# Mutating a minibinder against a bacterial DUF4442 domain-containing protein

Target sequence: MPRPAVEPIAPPDRDTLPSRPEVTQQHGYFHAGATSAIADSAGGYAAYTLFPDHTDVLTVEYKINLLAPAVGDHLEAIGTVLKPGRTLTVCQLEVFAHHHTQRKLIATGQQTLIQVTRPTP

Starting binder sequence: YYDRVVIDVIRRPDGKLPVIITLSKERRVERLSRRLDPRENRDLILTFTRESGKELPKDLRYEVPPQ

Predicted structure:
């Protein structure tokens, strides 16, 4: 496949960008991929603390519904163990965006994880 | 074990992303923090030590797509 040509959009002569209020970080948004990633991490960590030493965690199934744009400067991802099991663990995932004093649910989903034995030499 | 994990990612005007991880079960609460440098850490890598002495694998990581 041909590679697309990419040109810089920033002027080449600027050594520093001027300070702008609230403009440099996608201006109050987080990318949707970040929302998904931290939700997955929250559930993964919850499951990982449940499983014994010398085991690993493998996601078998993961679904997240993005309900709203991630408006704000603060993402809060919550992973909650719904079903602790010896083989399977199910976690509920929720992501909230904070904008000023407003806390809004922007994503929800579920994650199924299994414990696996870490390979040994 | 902890049955609830909260990850807070805070975008600051200086471009740094403090990350706070709160693990809880009933009365037990453990809190970890990291500061990510967006220039060097495009992947979101989370590492912490449990209060009981167990450690999470360093290979558990989650990526933030570039944009």
């Amino acid at each position: 496949m041909p590679r697309p040509a990419v040109e810089p959009i920033a002027p080449p002569d600027r050594d520093t960008l001027p300070s702008r209020p609230e403009v440099t970080q996608q201006h109050g948004y987080f990318h949707a991929g970040a929302t998904s990633a931290i939700a997955d991490s929250a559930g993964g960590y919850a499951a990982y603390t449940l499983f014994p030493d010398h085991t690993d965690v493998l996601t078998v199934e993961y679904k997240i519904n993005l309900l709203a744009p991630a408006v704000g400067d603060h993402l809060e991802a919550i992973g909650t163990v719904l079903k602790p099991g010896r083989t399977l663990t199910v976690c509920q995932l929720e992501v909230f965006a904070h904008h000023h004093t407003q806390r809004k649910l922007i994503a929800t989903g579920q994650q199924t994880l299994i414990q696996v034995t870490r390979p040994t030499p | 074990y902890y049955d609830r994990v909260v990850i807070d990612v805070i975008r600051r005007p200086d471009g740094k992303l403090p990350v706070i991880i709160t693990l809880s079960k009933e009365r037990r609460v453990e809190r970890l923090s990291r500061r990510l440098d967006p220039r060097e850490n495009r992947d979101l890598i989370l590492t912490f030590t449990r209060e009981s002495g167990k450690e999470l694998p360093k290979d558990l990581r989650y990526e933030v797509p570039p944009q």

All structures and binding effects described here came from computation, not measurement.

## 1. Y1F

The predicted outcome for Y1F, compared with the starting design, was a large loss. Binder Y1, in the N-terminal loop, had rested against target L50. Phenylalanine removed only a hydroxyl group, yet the variant had no reliable placement on the target, a result the old contact did not explain.

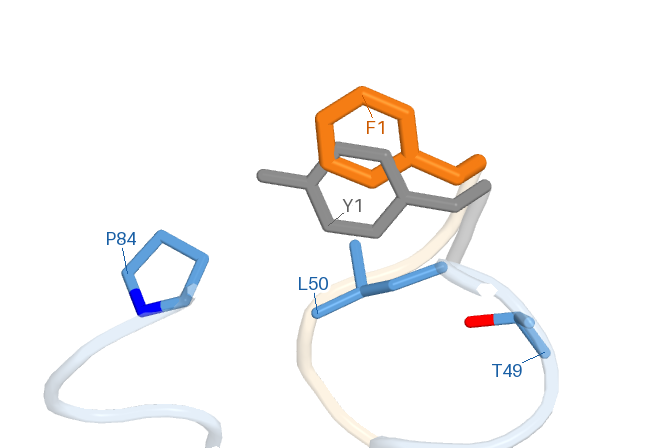
Y1F near target T49, L50 and P84, with the old side chain in gray, the new one in orange and target residues in blue. Only one of the repeated predictions is pictured each time, with dashes for its possible hydrogen bonds; the description keeps to bonds found in a majority of the models.

## 2. D3L

D3L appeared highly detrimental to predicted binding. In the binder's first strand, D3 had touched target V81 and shared a backbone hydrogen bond with it. Leucine could in principle make the same bond, but no dependable complex emerged, suggesting that the side chain mattered too.

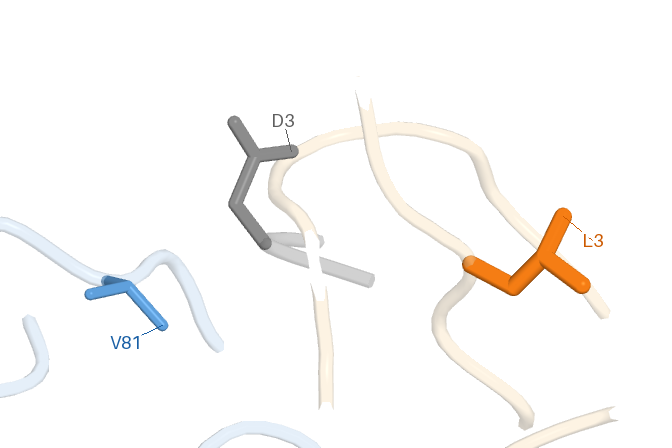
D3L beside target V81, with the variant overlaid on the earlier pose.

## 3. D14S

With D14S installed, the design was predicted to be a far inferior binder. Binder loop residue D14 had no lasting target contact, yet serine left the binding mode uncertain. The aspartate may have supported the loop's own shape.

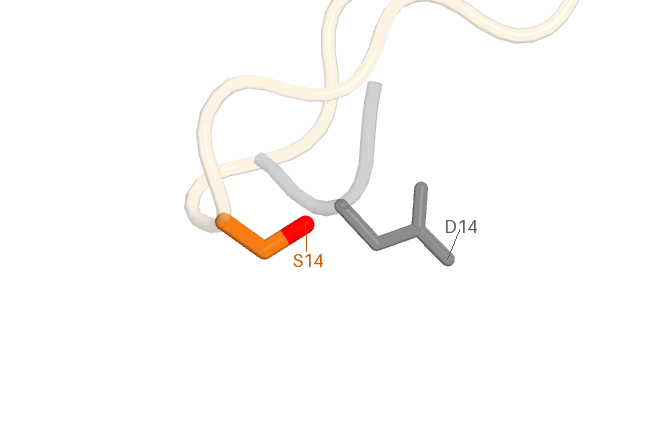
D14S, with no target residue near enough to draw.

## 4. L23Q

The L23Q variant was expected to bind much more weakly than the starting design. L23, in the binder's second strand, had only grazed target T49, and glutamine gave no well-defined complex. A polar amide may have disturbed hydrophobic packing within the binder.

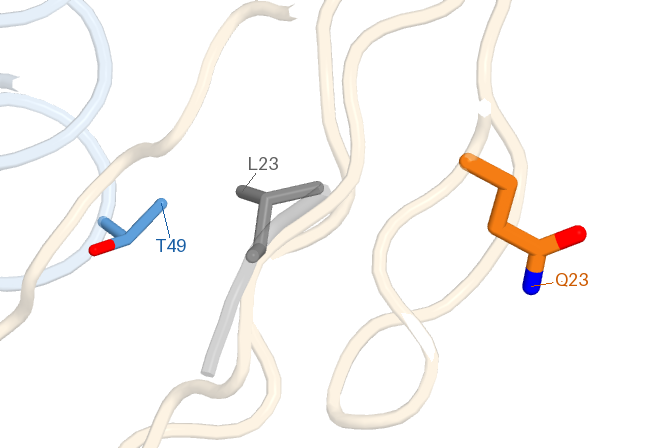
L23Q near target T49, with the variant overlaid on the earlier pose.

## 5. L23G

For L23G, the computed result against the starting design was a large loss. Glycine removed the side chain that had brushed target T49, and the binder could not be placed reliably. Together with L23Q, this suggested that the second strand needed nonpolar bulk here.

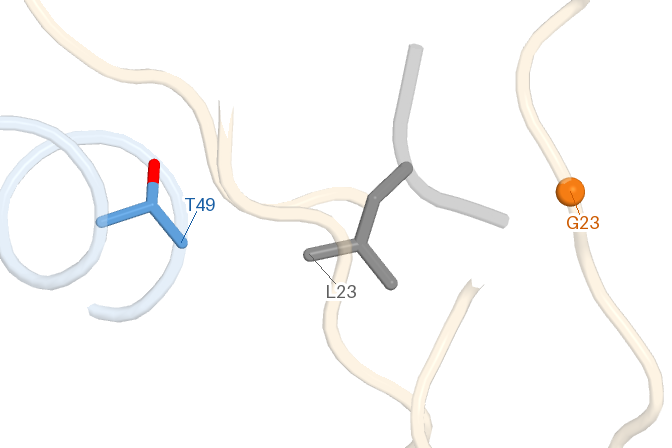
L23G near target T49, with the variant overlaid on the earlier pose.

## 6. R50L

R50L appeared beneficial to modelled binding and was carried forward. At this position in the binder's fourth strand, arginine and leucine both only skimmed target T49. The binder shifted, its K58 backbone gaining a hydrogen bond to target Y45 while its L56 left target Y48. The benefit may therefore have been indirect, arising from how the binder sat.

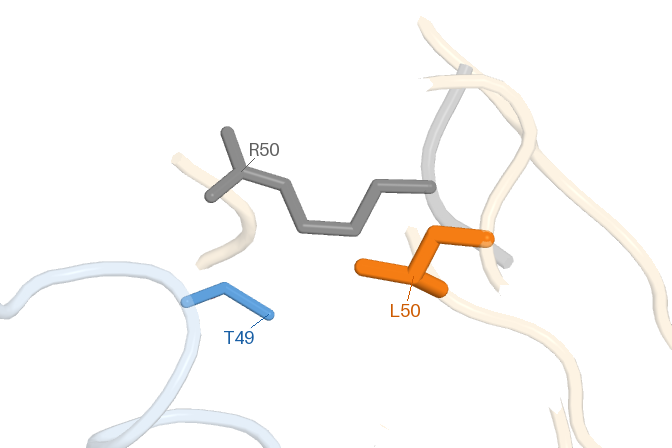
R50L beside target T49.

## 7. D3W

With D3W added, the binder was predicted to be far inferior to the best design so far, the R50L variant. The first-strand pairing of binder D3 with target V81 gave way to an uncertain arrangement. A large aromatic ring, like leucine before it, did not substitute for the small carboxylate.

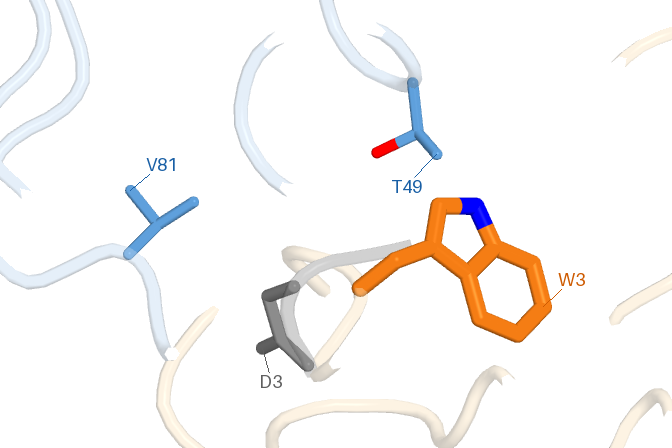
D3W near target T49 and V81.

## 8. P65Y

The P65Y variant was expected to bind about as well as the best design so far, and was not kept. In the binder's C-terminal loop, proline and tyrosine both lay against target H31. Although the pose shifted, the aromatic ring found no new partner, which may explain the even result.

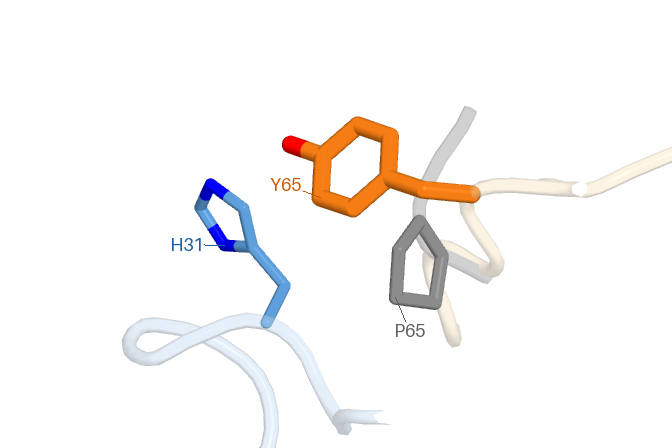
P65Y beside target H31, with the old binder overlaid on the new pose.

## 9. D3R

The predicted outcome for D3R, relative to the R50L design, was a large loss. Arginine reversed the charge and lengthened the side chain where the binder's first strand had met target V81. No trustworthy complex resulted, so polarity alone was apparently insufficient here.

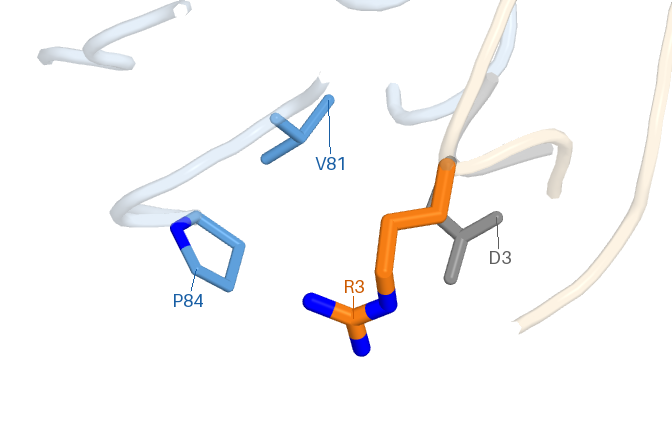
D3R near target V81 and P84.

## 10. D8K

D8K appeared severely detrimental to computed binding. In the first strand, binder D8 had leaned on target H74 and hydrogen-bonded to it, while sitting near the like-charged target E76. Lysine might have relieved that repulsion, but the variant found no settled position. The interaction with H74 plausibly mattered more than the charge mismatch.

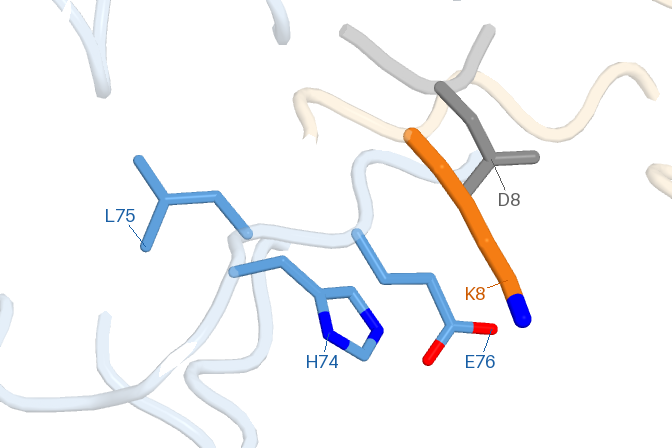
D8K near target H74, L75 and E76.

## 11. I7W

With I7W installed, the design was predicted to be a much poorer binder. Binder I7, in the first strand, had nestled against target helix residues I38, S41, A42 and Y45 while its backbone paired with target A77. Tryptophan yielded no reliable complex, probably because its ring was too large for this space between helix and strand.

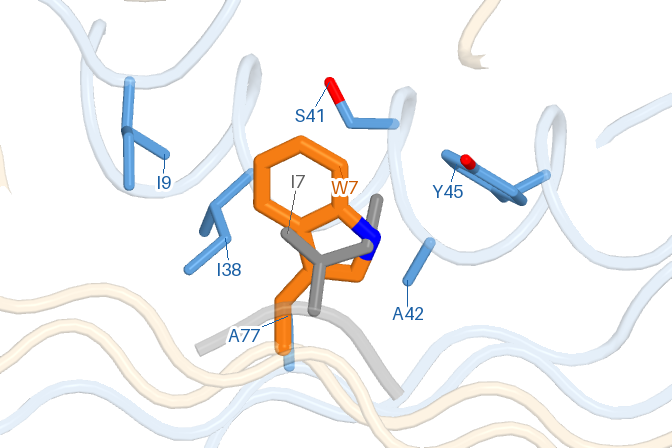
I7W among target I9, I38, S41, A42, Y45 and A77.

## 12. P13A

The P13A variant showed predicted binding roughly on par with the best design so far, and was set aside. Binder loop residue P13 had no persistent target contact, and alanine only brushed target L17. The binder shifted and its K58 backbone lost the hydrogen bond to target Y45, suggesting that this bond was dispensable.

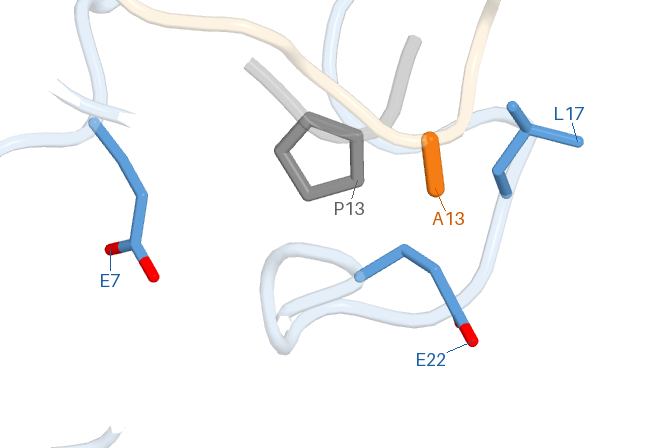
P13A near target E7, L17 and E22.

## 13. E63F

For E63F, the computed outcome against the R50L design was a large gain, and the mutation was carried forward. E63, in the binder's C-terminal loop, had made no stable target contact. Phenylalanine settled against target F30, A34, A37, I38 and L75, a nonpolar patch better suited to an aromatic ring than to a carboxylate. Covering it probably drove the gain.

The pose also shifted, bringing binder D8 against target E76 and binder L56 back to target Y48. Binder P57 left Y48 and took over from binder K58 in making a backbone hydrogen bond to target Y45.

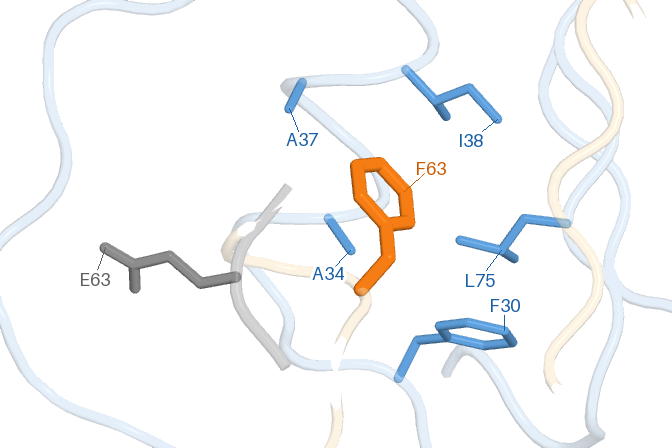
E63F among target F30, A34, A37, I38 and L75, with the old binder overlaid on the new pose.

## 14. I10F

I10F appeared detrimental to predicted binding relative to the best design so far, which now carried R50L and E63F. Both side chains at this first-strand position contacted target H74, but binder D8 lost its packing against target E76. The ring added no partner, and β-branched isoleucine may have suited the strand better.

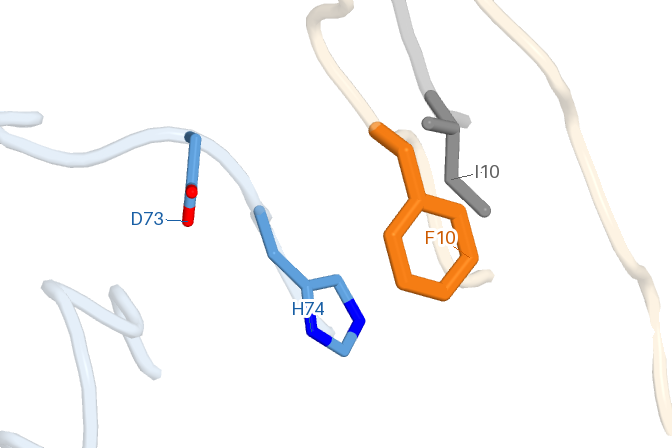
I10F beside target D73 and H74.

## 15. K54Y

With K54Y in place, the binder was modelled as far inferior. K54, in its fifth strand, had lain against target Y48 and hydrogen-bonded to the backbone of target Y48 and F51. Tyrosine instead met target F30 and A34 in a shifted pose. Binder L60 reached target Y45, but binder I7, D8 and L56 lost packing with target I38, E76 and Y48, respectively. Lysine's flexible chain and terminal amine had probably helped anchor the binder.

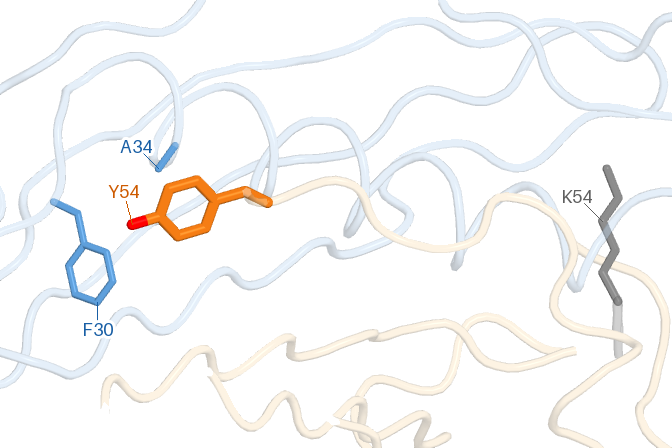
K54Y near target F30 and A34, with the old binder overlaid on the new pose.

## 16. D3A

The D3A variant was expected to bind far more weakly than the best design so far. Where binder D3 had paired with target V81, alanine left no clear binding mode. Since alanine is small, crowding alone seemed unlikely to explain the losses at this position.

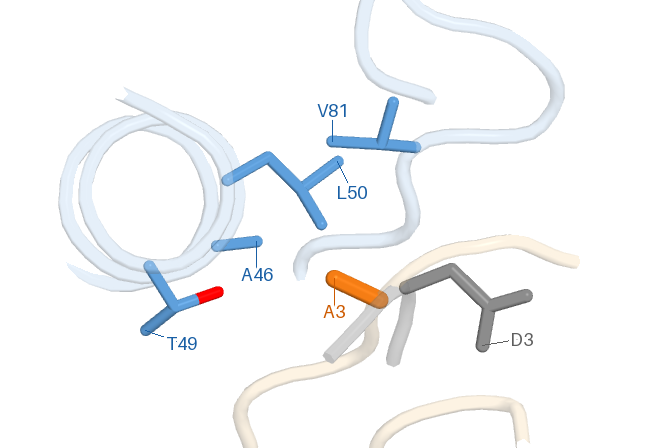
D3A near target A46, T49, L50 and V81.

## 17. D59H

The predicted outcome for D59H, compared with the best design so far, was a loss. D59, in the binder's fifth strand, had no consistent target contact, and histidine only grazed target S41 and Y45. As the pose shifted, binder P57 met target Y48 and binder Y62 met target I38. However, binder D8 and L56 lost packing with target E76 and Y48, and binder K58 lost a hydrogen bond to target S41. The exchange apparently cost more than it returned.

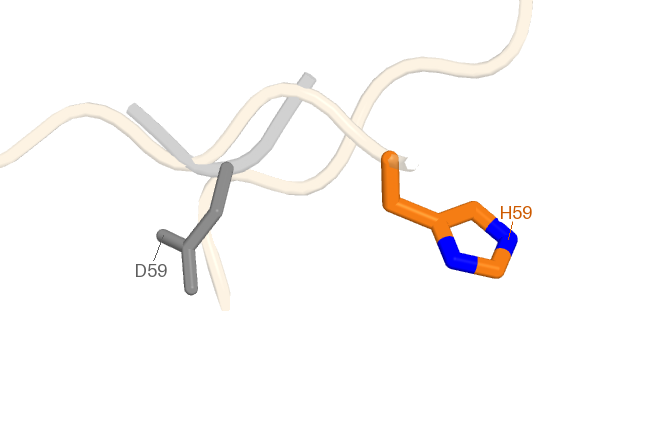
D59H, with the old binder overlaid on the new pose and no target residue near enough to draw.

## 18. D3G

D3G appeared strongly detrimental to modelled binding. Glycine kept the first strand's backbone hydrogen bond with target V81 but lost the packing against it, and the binder adopted a different pose. With every replacement faring badly, aspartate itself seemed important, though its contacts did not reveal why.

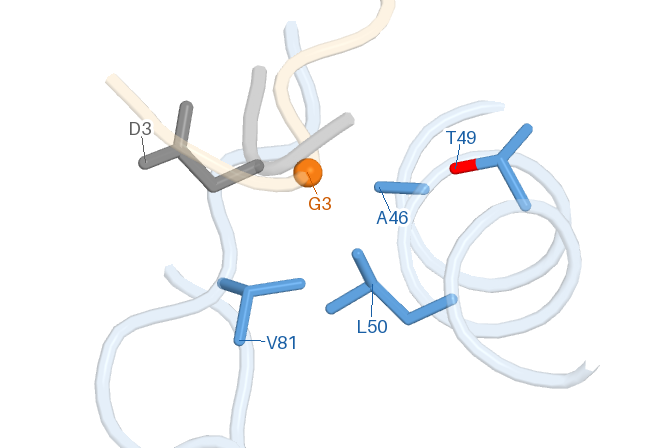
D3G near target A46, T49, L50 and V81.

## 19. Y1G

With Y1G installed, the binder was predicted to be superior to the best design so far, and the mutation was kept. The N-terminal tyrosine had rested on target L50, whereas glycine made only glancing contact with target T49 and L50. A smaller, more flexible terminus may have been easier to accommodate, but the contacts did not explain the gain. Y1F had been made in the starting design, so the two mutations were not directly comparable.

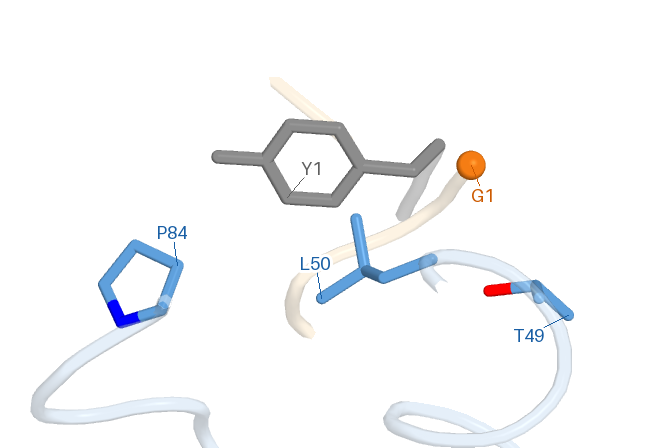
Y1G near target T49, L50 and P84.

## The best design overall

The best design combined Y1G, R50L and E63F. It had a well-defined modelled interface and was predicted to bind far better than the start.

Final sequence: GYDRVVIDVIRRPDGKLPVIITLSKERRVERLSRRLDPRENRDLILTFTLESGKELPKDLRYFVPPQ

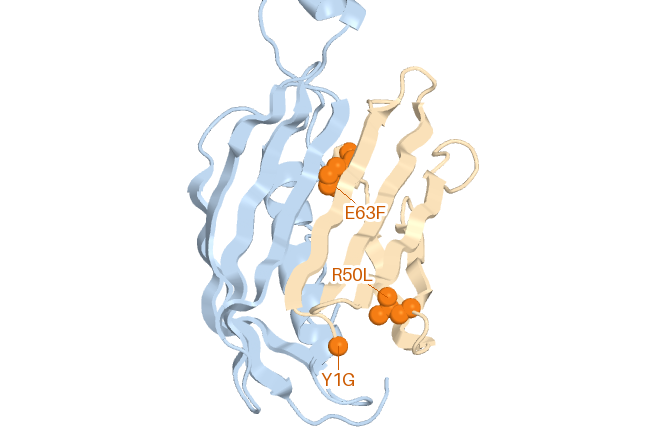
The final complex, with the target in pale blue, the binder in pale orange and side chains that differ from the start as orange spheres.

## What this target wants from a binder

The predictions favored a first strand whose backbone at binder positions 3, 5, 7, 9 and 11 paired with target V81, G79, A77, L75 and D73. Compact hydrophobic side chains at V5, I7 and V9 faced the target helix, and binder R11 formed a salt bridge with target D73. Aspartate was preferred at binder positions 3 and 8, and isoleucine at 10.

Beyond that strand, they favored phenylalanine at binder position 63 to cover the nonpolar patch around target F30, I38 and L75. Lysine at 54 reached the backbone of target Y48 and F51 and the charge of target D53. Leucine at binder position 50 and glycine at 1 helped despite little direct contact.

The predictions disfavored replacing binder D3, reversing the charge at 8, and introducing the aromatic rings tried at 7, 10, 54 and 59. They also argued for keeping binder D14 and L23, where mutations were costly even though those residues made little or no contact with the target.